Side chains at a nanobody interface with acetylglutamate kinase

The target is acetylglutamate kinase from Alphaproteobacteria, possibly a single domain of it: MMSRLIPHHAAPPSLADLDTIAAAAFAEIPEELRRHVADVLIRVEDFPDEDVEREMELESPFDLLGLYRGSAMDIHAFGGVPGSVDMILLYRRPILDYWCETGEDLSTLVRHVLIHEIGHHFGLSDDDMSRIEDEV

The binder is a nanobody that starts as: EVQLVESGGGVVQPGGSLRLSCAASGSGIRVYIAYWYRQAAGIERELIATIGIYGRTDYVDSVKGRFTISRDNSENTMYLQMNSLRAEDTGLYYCAARIRRGDILRRYWGQGTLVTVSS

The two are predicted to dock like this:
């Protein structure tokens, strides 16, 4: 009797699974973009925390797939803590929700979320980010 | 302001075809997922077709093979080609989409467009 067995459909990708996918996806990002973030920490969490939801005026925690939390490297330097490491947050539940709705490749989705967060932080236009995302 | 506007509804005979359009407007937007729903009188709104940003589609069984969802990302426009229409396809058809502006991905709804299949 089959109960709960196969990871593909019996259990959704874990936080650790997404950590692995994100590391591989980051390595595949074009060098022209990836060089901006030599010392970035990528962290996966289930949802944005309450402070992020409030600051970004989210109507739902599912509205945010990722977020770049920068230091002094953004276009408009806002008094960051010297020596701190930039962080890219990936939100597991929103990413998996999108993935389940579309059935599109999860690794590709994660890569494009990373491209968007990096590009947006460094002031690339939405058109530029879309072009880079579409080039794969 | 982000808006979705449907068009293309009308009256058609059984076996006929219609093409619905849904245009997303707004500065700096990108449509991630688009949906078509339909609602017949006295029935709950039913999701009938979905298309992701990379073109992967999904359909409910009752429309597979007859309806095709598609998208034109350069125009931020989504379509529903409806062929071999039947009387039971009559209803109000809604476009919906999850649209990104900046870092925020939100769901938007159109106003609906009426499709009547009758002799």
């Amino acid at each position: 009797m089959m109960s709960r067995l196969i990871p593909h459909h019996a259990a959704p990708p874990s936080l650790a699974d997404l950590d692995t996918i994100a590391a591989a996806a980051f390595a595949e990002i074009p060098e022209e973009l990836r060089r901006h973030v030599a010392d970035v920490l990528i962290r996966v969490e289930d949802f944005p925390d309450e402070d992020v939801e409030r600051e970004m005026e989210l109507e739902s925690p599912f509205d945010l797939l990722g977020l770049y939390r920068g230091s002094a490297m953004d276009i408009h330097a806002f008094g960051g803590v010297p020596g701190s490491v930039d962080m890219i947050l990936l939100y597991r539940r929103p990413i998996l929700d999108y993935w389940c709705e579309t059935g599109e490749d999860l690794s590709t989705l994660v890569r494009h979320v990373l491209i968007h967060e990096i590009g947006h932080h460094f002031g690339l236009s939405d058109d530029d980010m879309s072009r880079i995302e579409d080039e794969v | 302001e982000v808006q979705l506007v449907e068009s293309g509804g009308g009256v058609v005979q059984p076996g006929g075809s219609l093409r619905l359009s849904c245009a997303a407007s707004g500065s700096g937007i990108r449509v991630y997922i688009a949906y078509w729903y339909r609602q017949a009188a006295g029935i709950e709104r039913e999701l009938i077709a979905t298309i992701g940003i990379y073109g992967r589609t999904d359909y409910v069984d009752s429309v597979k093979g007859r309806f095709t969802i598609s998208r034109d990302n350069s125009e931020n426009t989504m379509y529903l080609q409806m062929n071999s229409l039947r009387a039971e396809d009559t209803g109000l058809y809604y476009c919906a989409a999850r649209i990104r502006r900046g870092d925020i991905l939100r769901r938007y709804w159109g106003q609906g467009t009426l499709v009547t299949v009758s002799s």

The site is largely helical and rich in acidic residues, including the target's D63, D97, E101, E104 and E133. Among them lie its nonpolar M56, L58 and L65 and the rings of Y98, H112 and H116. The nanobody reaches the site with all three binding loops, CDR1, CDR2 and CDR3. Numbering is sequential along each chain and follows no antibody scheme. The structures are modeled rather than measured, so every effect on binding is a prediction.

Problem. What does the binder substitution L105->R do in CDR3?

Solution. It is expected to reduce affinity sharply. Arginine keeps leucine's backbone hydrogen bond to target D63 and its packing against L65, but CDR2 loses contacts with target E104 and T108. A charge probably sits poorly beside the nonpolar L65.

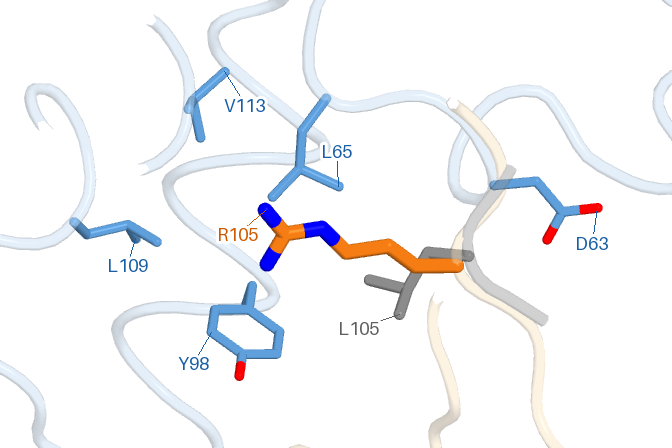
L105->R near target D63, L65 and Y98, with the old side chain gray, the new one orange and target residues blue. These views use one predicted model apiece and draw its polar contacts as dashes; only those that persist from model to model count as bonds in the text.

Problem. What about D103->N with I104->V in the same loop?

Solution. Predicted affinity falls. Asparagine replaces a like-charge encounter with target E117 by a hydrogen bond, but valine only grazes target M56 and L58, where isoleucine was nestled. Lost packing may outweigh the new bond, though the two effects cannot be separated.

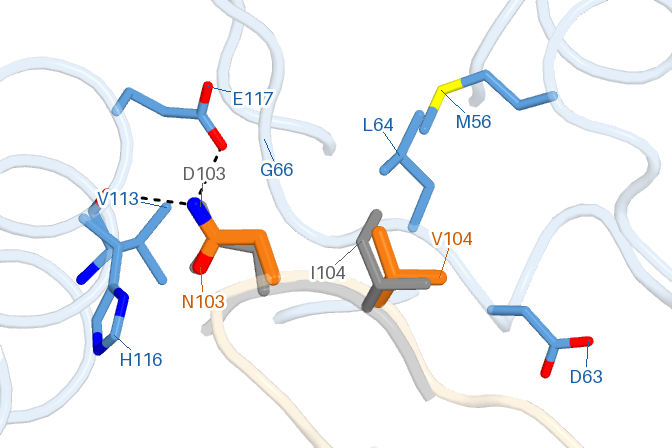
D103->N and I104->V near target M56 and E117, with the old binder laid onto the new pose.

Problem. Suppose those positions take D103->R and I104->S instead?

Solution. A large loss of affinity is expected. The mutant has no reliable bound pose, so its contacts are unknown. Small, polar serine plausibly cannot replace isoleucine against target M56 and L58.

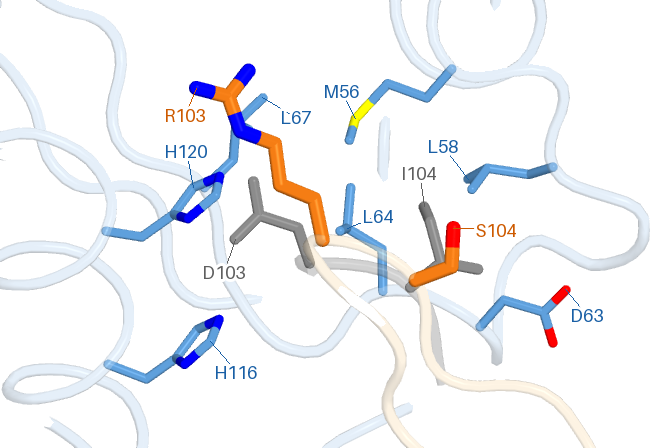
D103->R and I104->S laid onto the earlier pose, near target M56 and L58.

Problem. Does G28->N in CDR1 make a difference?

Solution. Affinity is expected to stay about the same. Both residues merely brush target D126, suggesting a peripheral position. The starting design remains the running best.

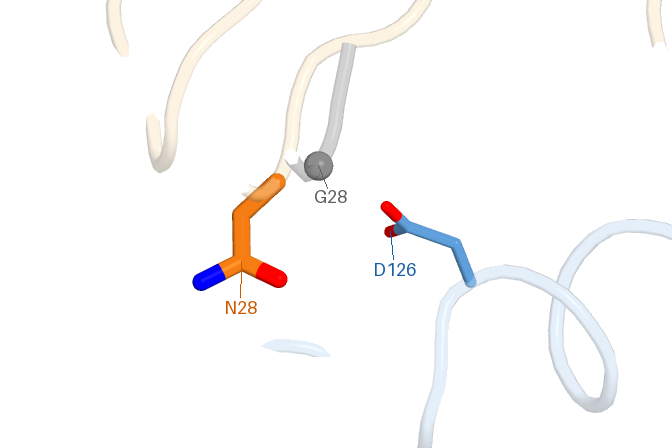
G28->N beside target D126.

Problem. What follows from R56->A in CDR2?

Solution. Predicted affinity hardly moves, and arginine stays. Alanine gives up a hydrogen bond to the backbone of target G103 but still touches E104. New contacts between binder Y32 and target H112 may compensate.

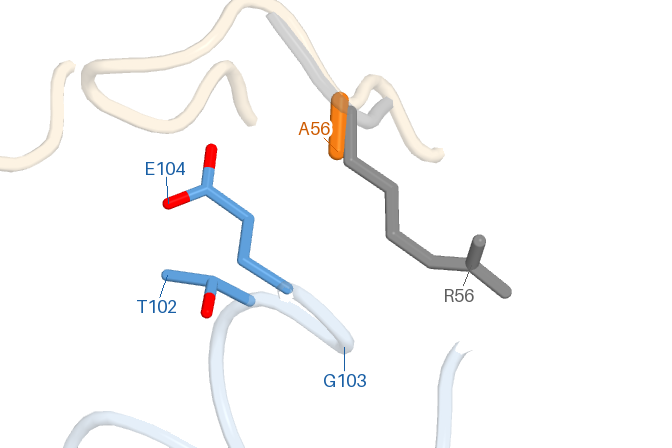
R56->A beside target T102, G103 and E104.

Problem. How does I33->W fare in CDR1?

Solution. It is expected to enhance affinity, and this mutant becomes the running best. Isoleucine rests against target Y98, E101 and T102. Tryptophan lies against Y98, T102 and E104 and adds hydrogen bonds to Y98 and E104. A ring with a hydrogen-bond donor seems to suit this partly polar patch.

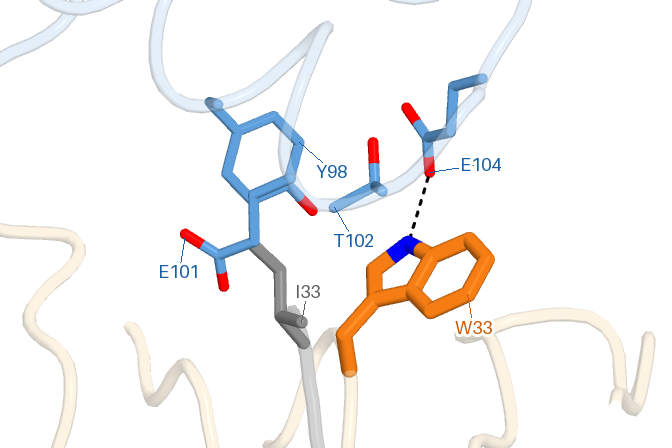
I33->W among target Y98, E101, T102 and E104.

Problem. With W33 in the binder, what does D103->R do alone?

Solution. The expected result is reduced affinity. Arginine removes the like-charge pairing with target E117 while keeping contact with M56 and a hydrogen bond to H120. These contacts do not explain the loss.

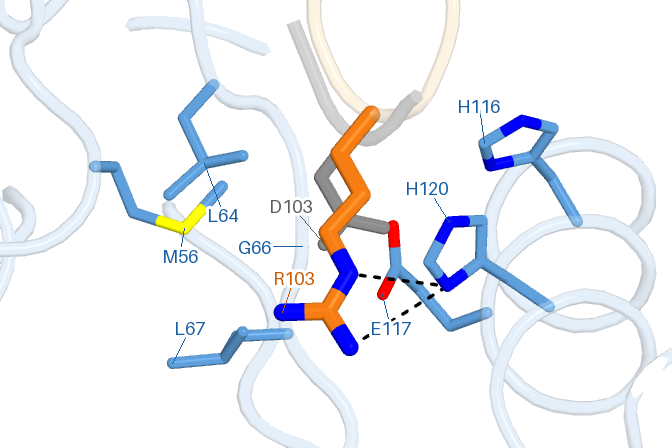
D103->R near target M56, E117 and H120.

Problem. What if W33->H in CDR1 comes with G102->H in CDR3?

Solution. Together they are expected to enhance affinity, and both enter the running best. Binder H33 keeps only the packing against target T102, while position 102 of the binder retains its backbone hydrogen bond to target H116. Elsewhere, binder R30 and Y54 gain contacts with target D134. The local contacts leave the gain unexplained, and neither substitution can claim it alone.

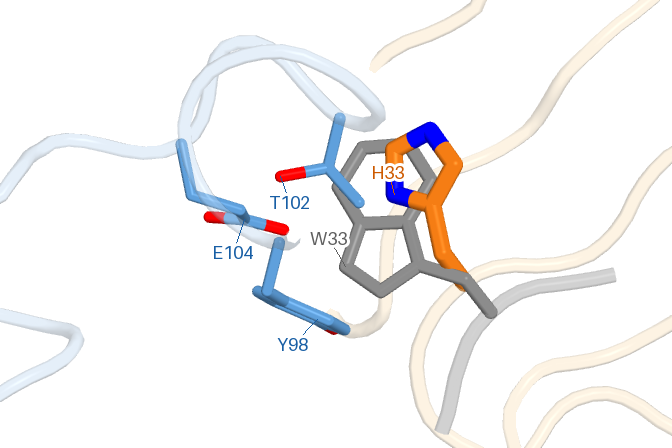
W33->H near target Y98, T102 and E104.

Problem. Next comes H33->R, with D58->N in CDR2. What happens?

Solution. Predicted affinity drops steeply, and no dependable pose emerges. Binder D58 had no steady target contact, whereas H33 touched target T102. Arginine may fit badly there, but an indirect effect of D58->N remains possible.

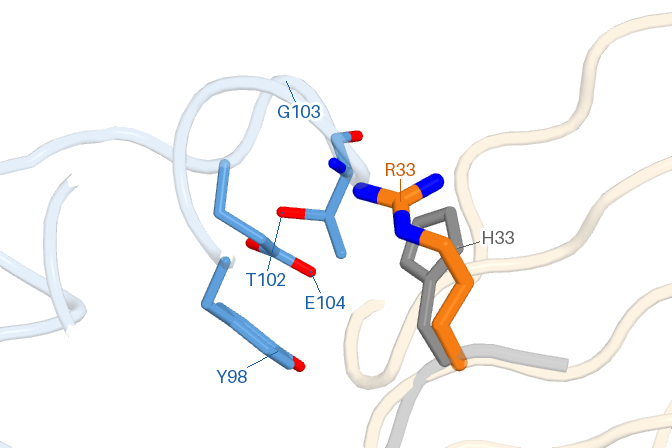
H33->R laid onto the earlier pose, near target Y98, T102 and E104.

Problem. And H33->I, which restores the starting residue?

Solution. This is expected to reduce affinity greatly. Isoleucine regains its packing against target Y98 and E101, while binder Y32 loses a hydrogen bond to target E133 and binder Y54 parts from target D134. More local contact need not help, and the position appears to prefer a ring with a polar nitrogen.

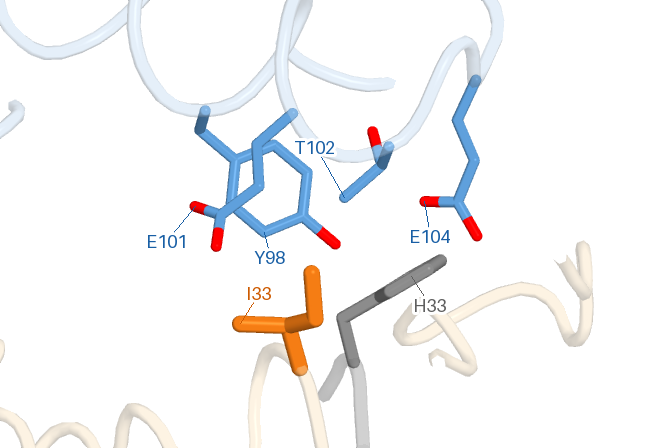
H33->I among target Y98, E101 and T102.

Problem. How does the binder respond to Y54->R in CDR2 with R100->H in CDR3?

Solution. Much weaker binding is predicted. In the running best, Y54 contacts target H112, E133 and D134, and R100 lies against target H116. The mutant cannot be placed with confidence, and either substitution could be responsible.

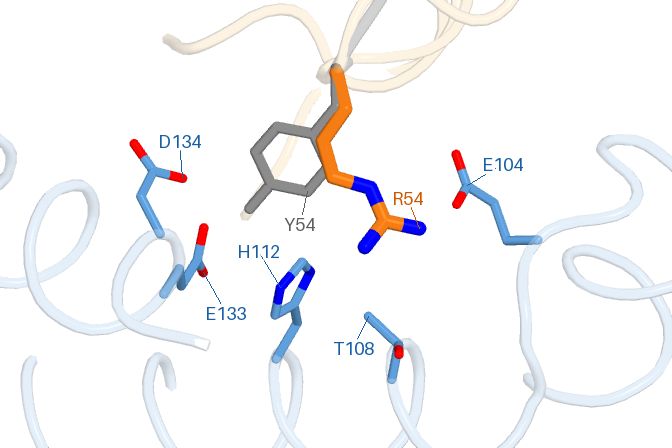
Y54->R laid onto the earlier pose, near target H112, E133 and D134.

Problem. What does R100->L do by itself?

Solution. It is expected to reduce affinity severely, again leaving no trustworthy pose. Leucine may be a poor partner for the ring of target H116 because it lacks arginine's flat, polar end.

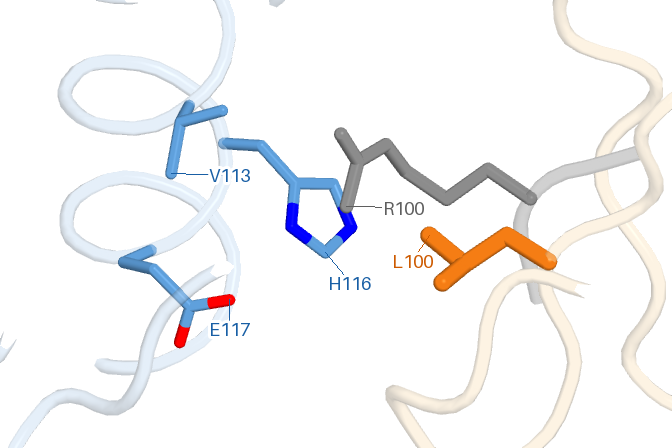
R100->L near target V113, H116 and E117.

Problem. What comes of combining Y32->E in CDR1 with R100->Y and H102->G in CDR3?

Solution. Enhanced affinity is expected, and all three pass into the running best. Binder position 32 trades a hydrogen bond to target E133 for a hydrogen bond and packing with target H112. Binder Y100 keeps the contact with target H116, perhaps because it too offers a flat face, and glycine preserves the backbone bond to that histidine. Binder R30 also gains contacts with target H116 and D126. The credit belongs to the combination.

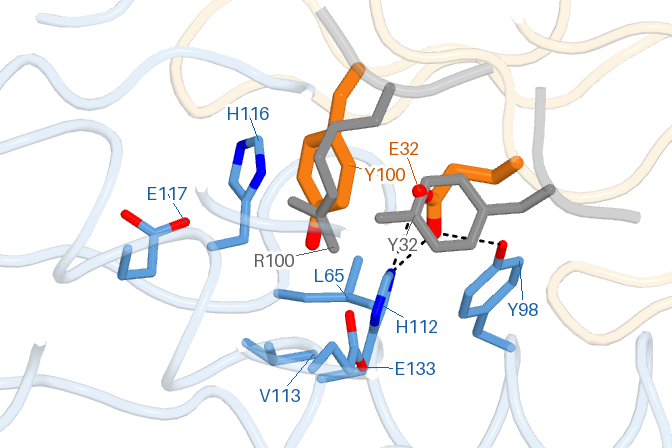
Y32->E and R100->Y near target H112, H116 and E133.

Problem. Where do E32->N and Y35->N take CDR1?

Solution. The pair is expected to reduce affinity. Binder N32 still bonds to target H112 and adds a bond to Y98, but N35 loses tyrosine's hydrogen bond and packing with target E101. The shorter reach at 35 is a plausible cause, as is the lost charge at 32.

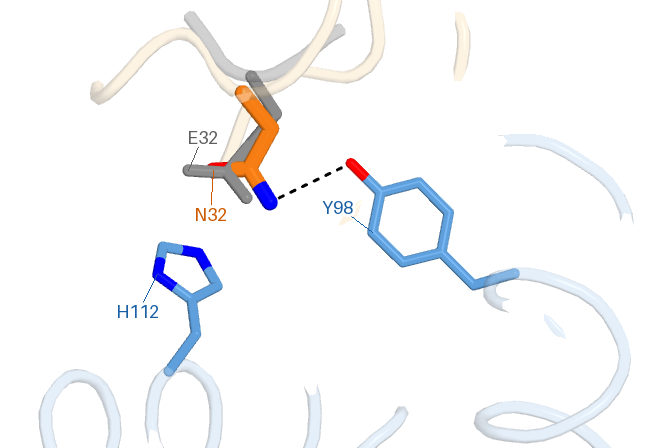
E32->N beside target Y98 and H112.

Problem. What about E32->G alone?

Solution. Predicted affinity declines. Glycine only skims target Y98 and forfeits glutamate's hydrogen bond and packing with H112, suggesting that this side chain contributes to the interface.

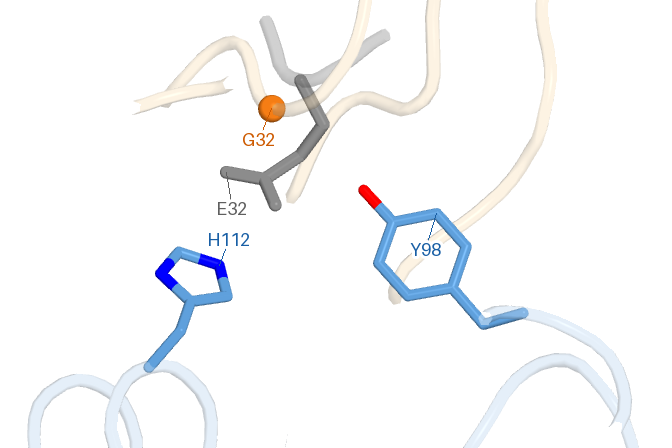
E32->G beside target Y98 and H112.

Problem. Does Y54->H matter in CDR2?

Solution. Little change in affinity is expected, and tyrosine is retained. Histidine still touches target E133 but loses the hydrogen bond to it, along with packing against E104 and T108. Those contacts appear dispensable here.

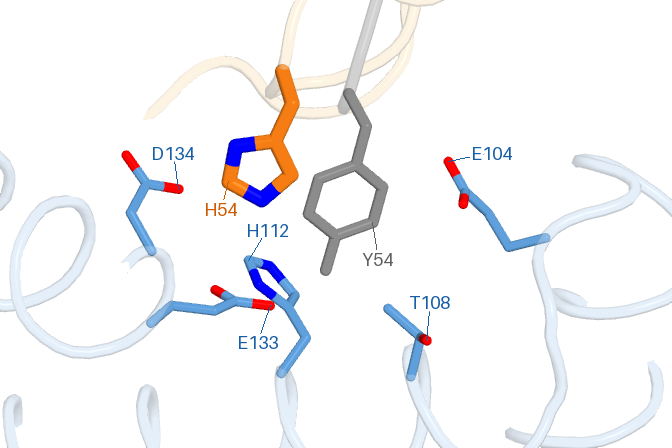
Y54->H near target E104, T108 and E133.

Problem. What happens with R30->S in CDR1 and Y54->G in CDR2?

Solution. Predicted affinity is roughly unchanged, so the running best stands. Serine loses arginine's salt bridge to target E133 and hydrogen bond to H116, and glycine makes no steady contact. Binder I53 gains contacts with target E104 and T108, which may offset the losses.

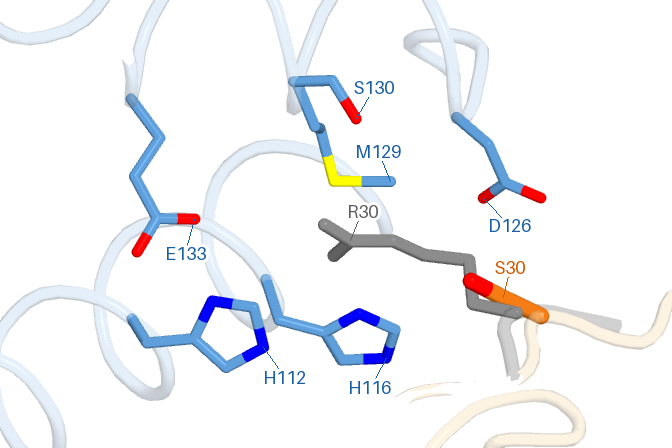
R30->S near target H116, D126 and E133.

Problem. How does CDR3 take L105->P?

Solution. It is expected to reduce affinity drastically, and the pose becomes uncertain. Leucine lies against target L65 and Y98 and makes a backbone hydrogen bond with D63. Proline has no backbone NH and constrains the loop, so it could disturb both interactions.

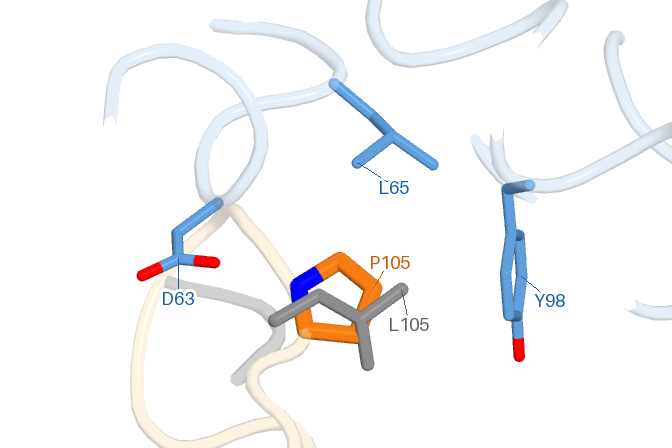
L105->P laid onto the earlier pose, near target D63, L65 and Y98.

The best design overall carries Y32->E, I33->H and R100->Y, and is predicted to bind far more strongly than the start: EVQLVESGGGVVQPGGSLRLSCAASGSGIRVEHAYWYRQAAGIERELIATIGIYGRTDYVDSVKGRFTISRDNSENTMYLQMNSLRAEDTGLYYCAARIYRGDILRRYWGQGTLVTVSS

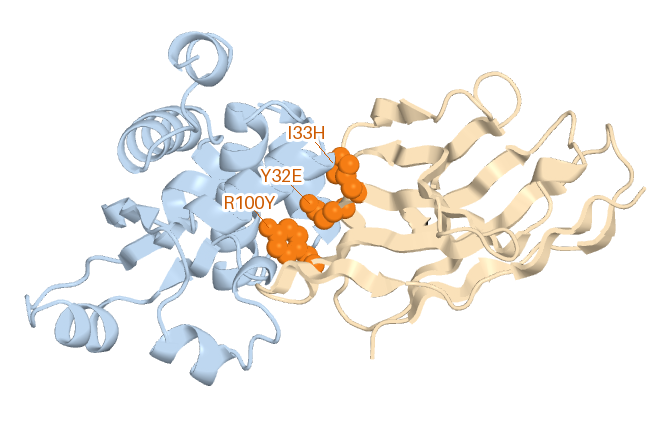
The final complex, with the target pale blue, the binder pale orange and the side chains that differ from the start as orange spheres.

What does this target want from a binder? The predictions favor a nitrogen-bearing ring at binder position 33, where histidine finally rests against target T102 and hydrogen-bonds to E104. They favor a hydrogen-bonding glutamate at 32 facing target H112, together with a flat side chain such as tyrosine at 100 facing target H116. Binder I104 and L105 supply nonpolar cover for target M56, L58 and L65, and binder Y35 reaches target E101. Binder R98, R106 and R107 form salt bridges to the acidic surface, though no mutant tests them.

Binder positions 28, 30, 54 and 56 tolerate some change. The predictions argue against arginine or proline at 105, leucine at 100, isoleucine at 33, glycine at 32 and arginine at 103. Less certainly, since these substitutions come paired with others, they also disfavor arginine at 33 and smaller side chains at 35 and 104.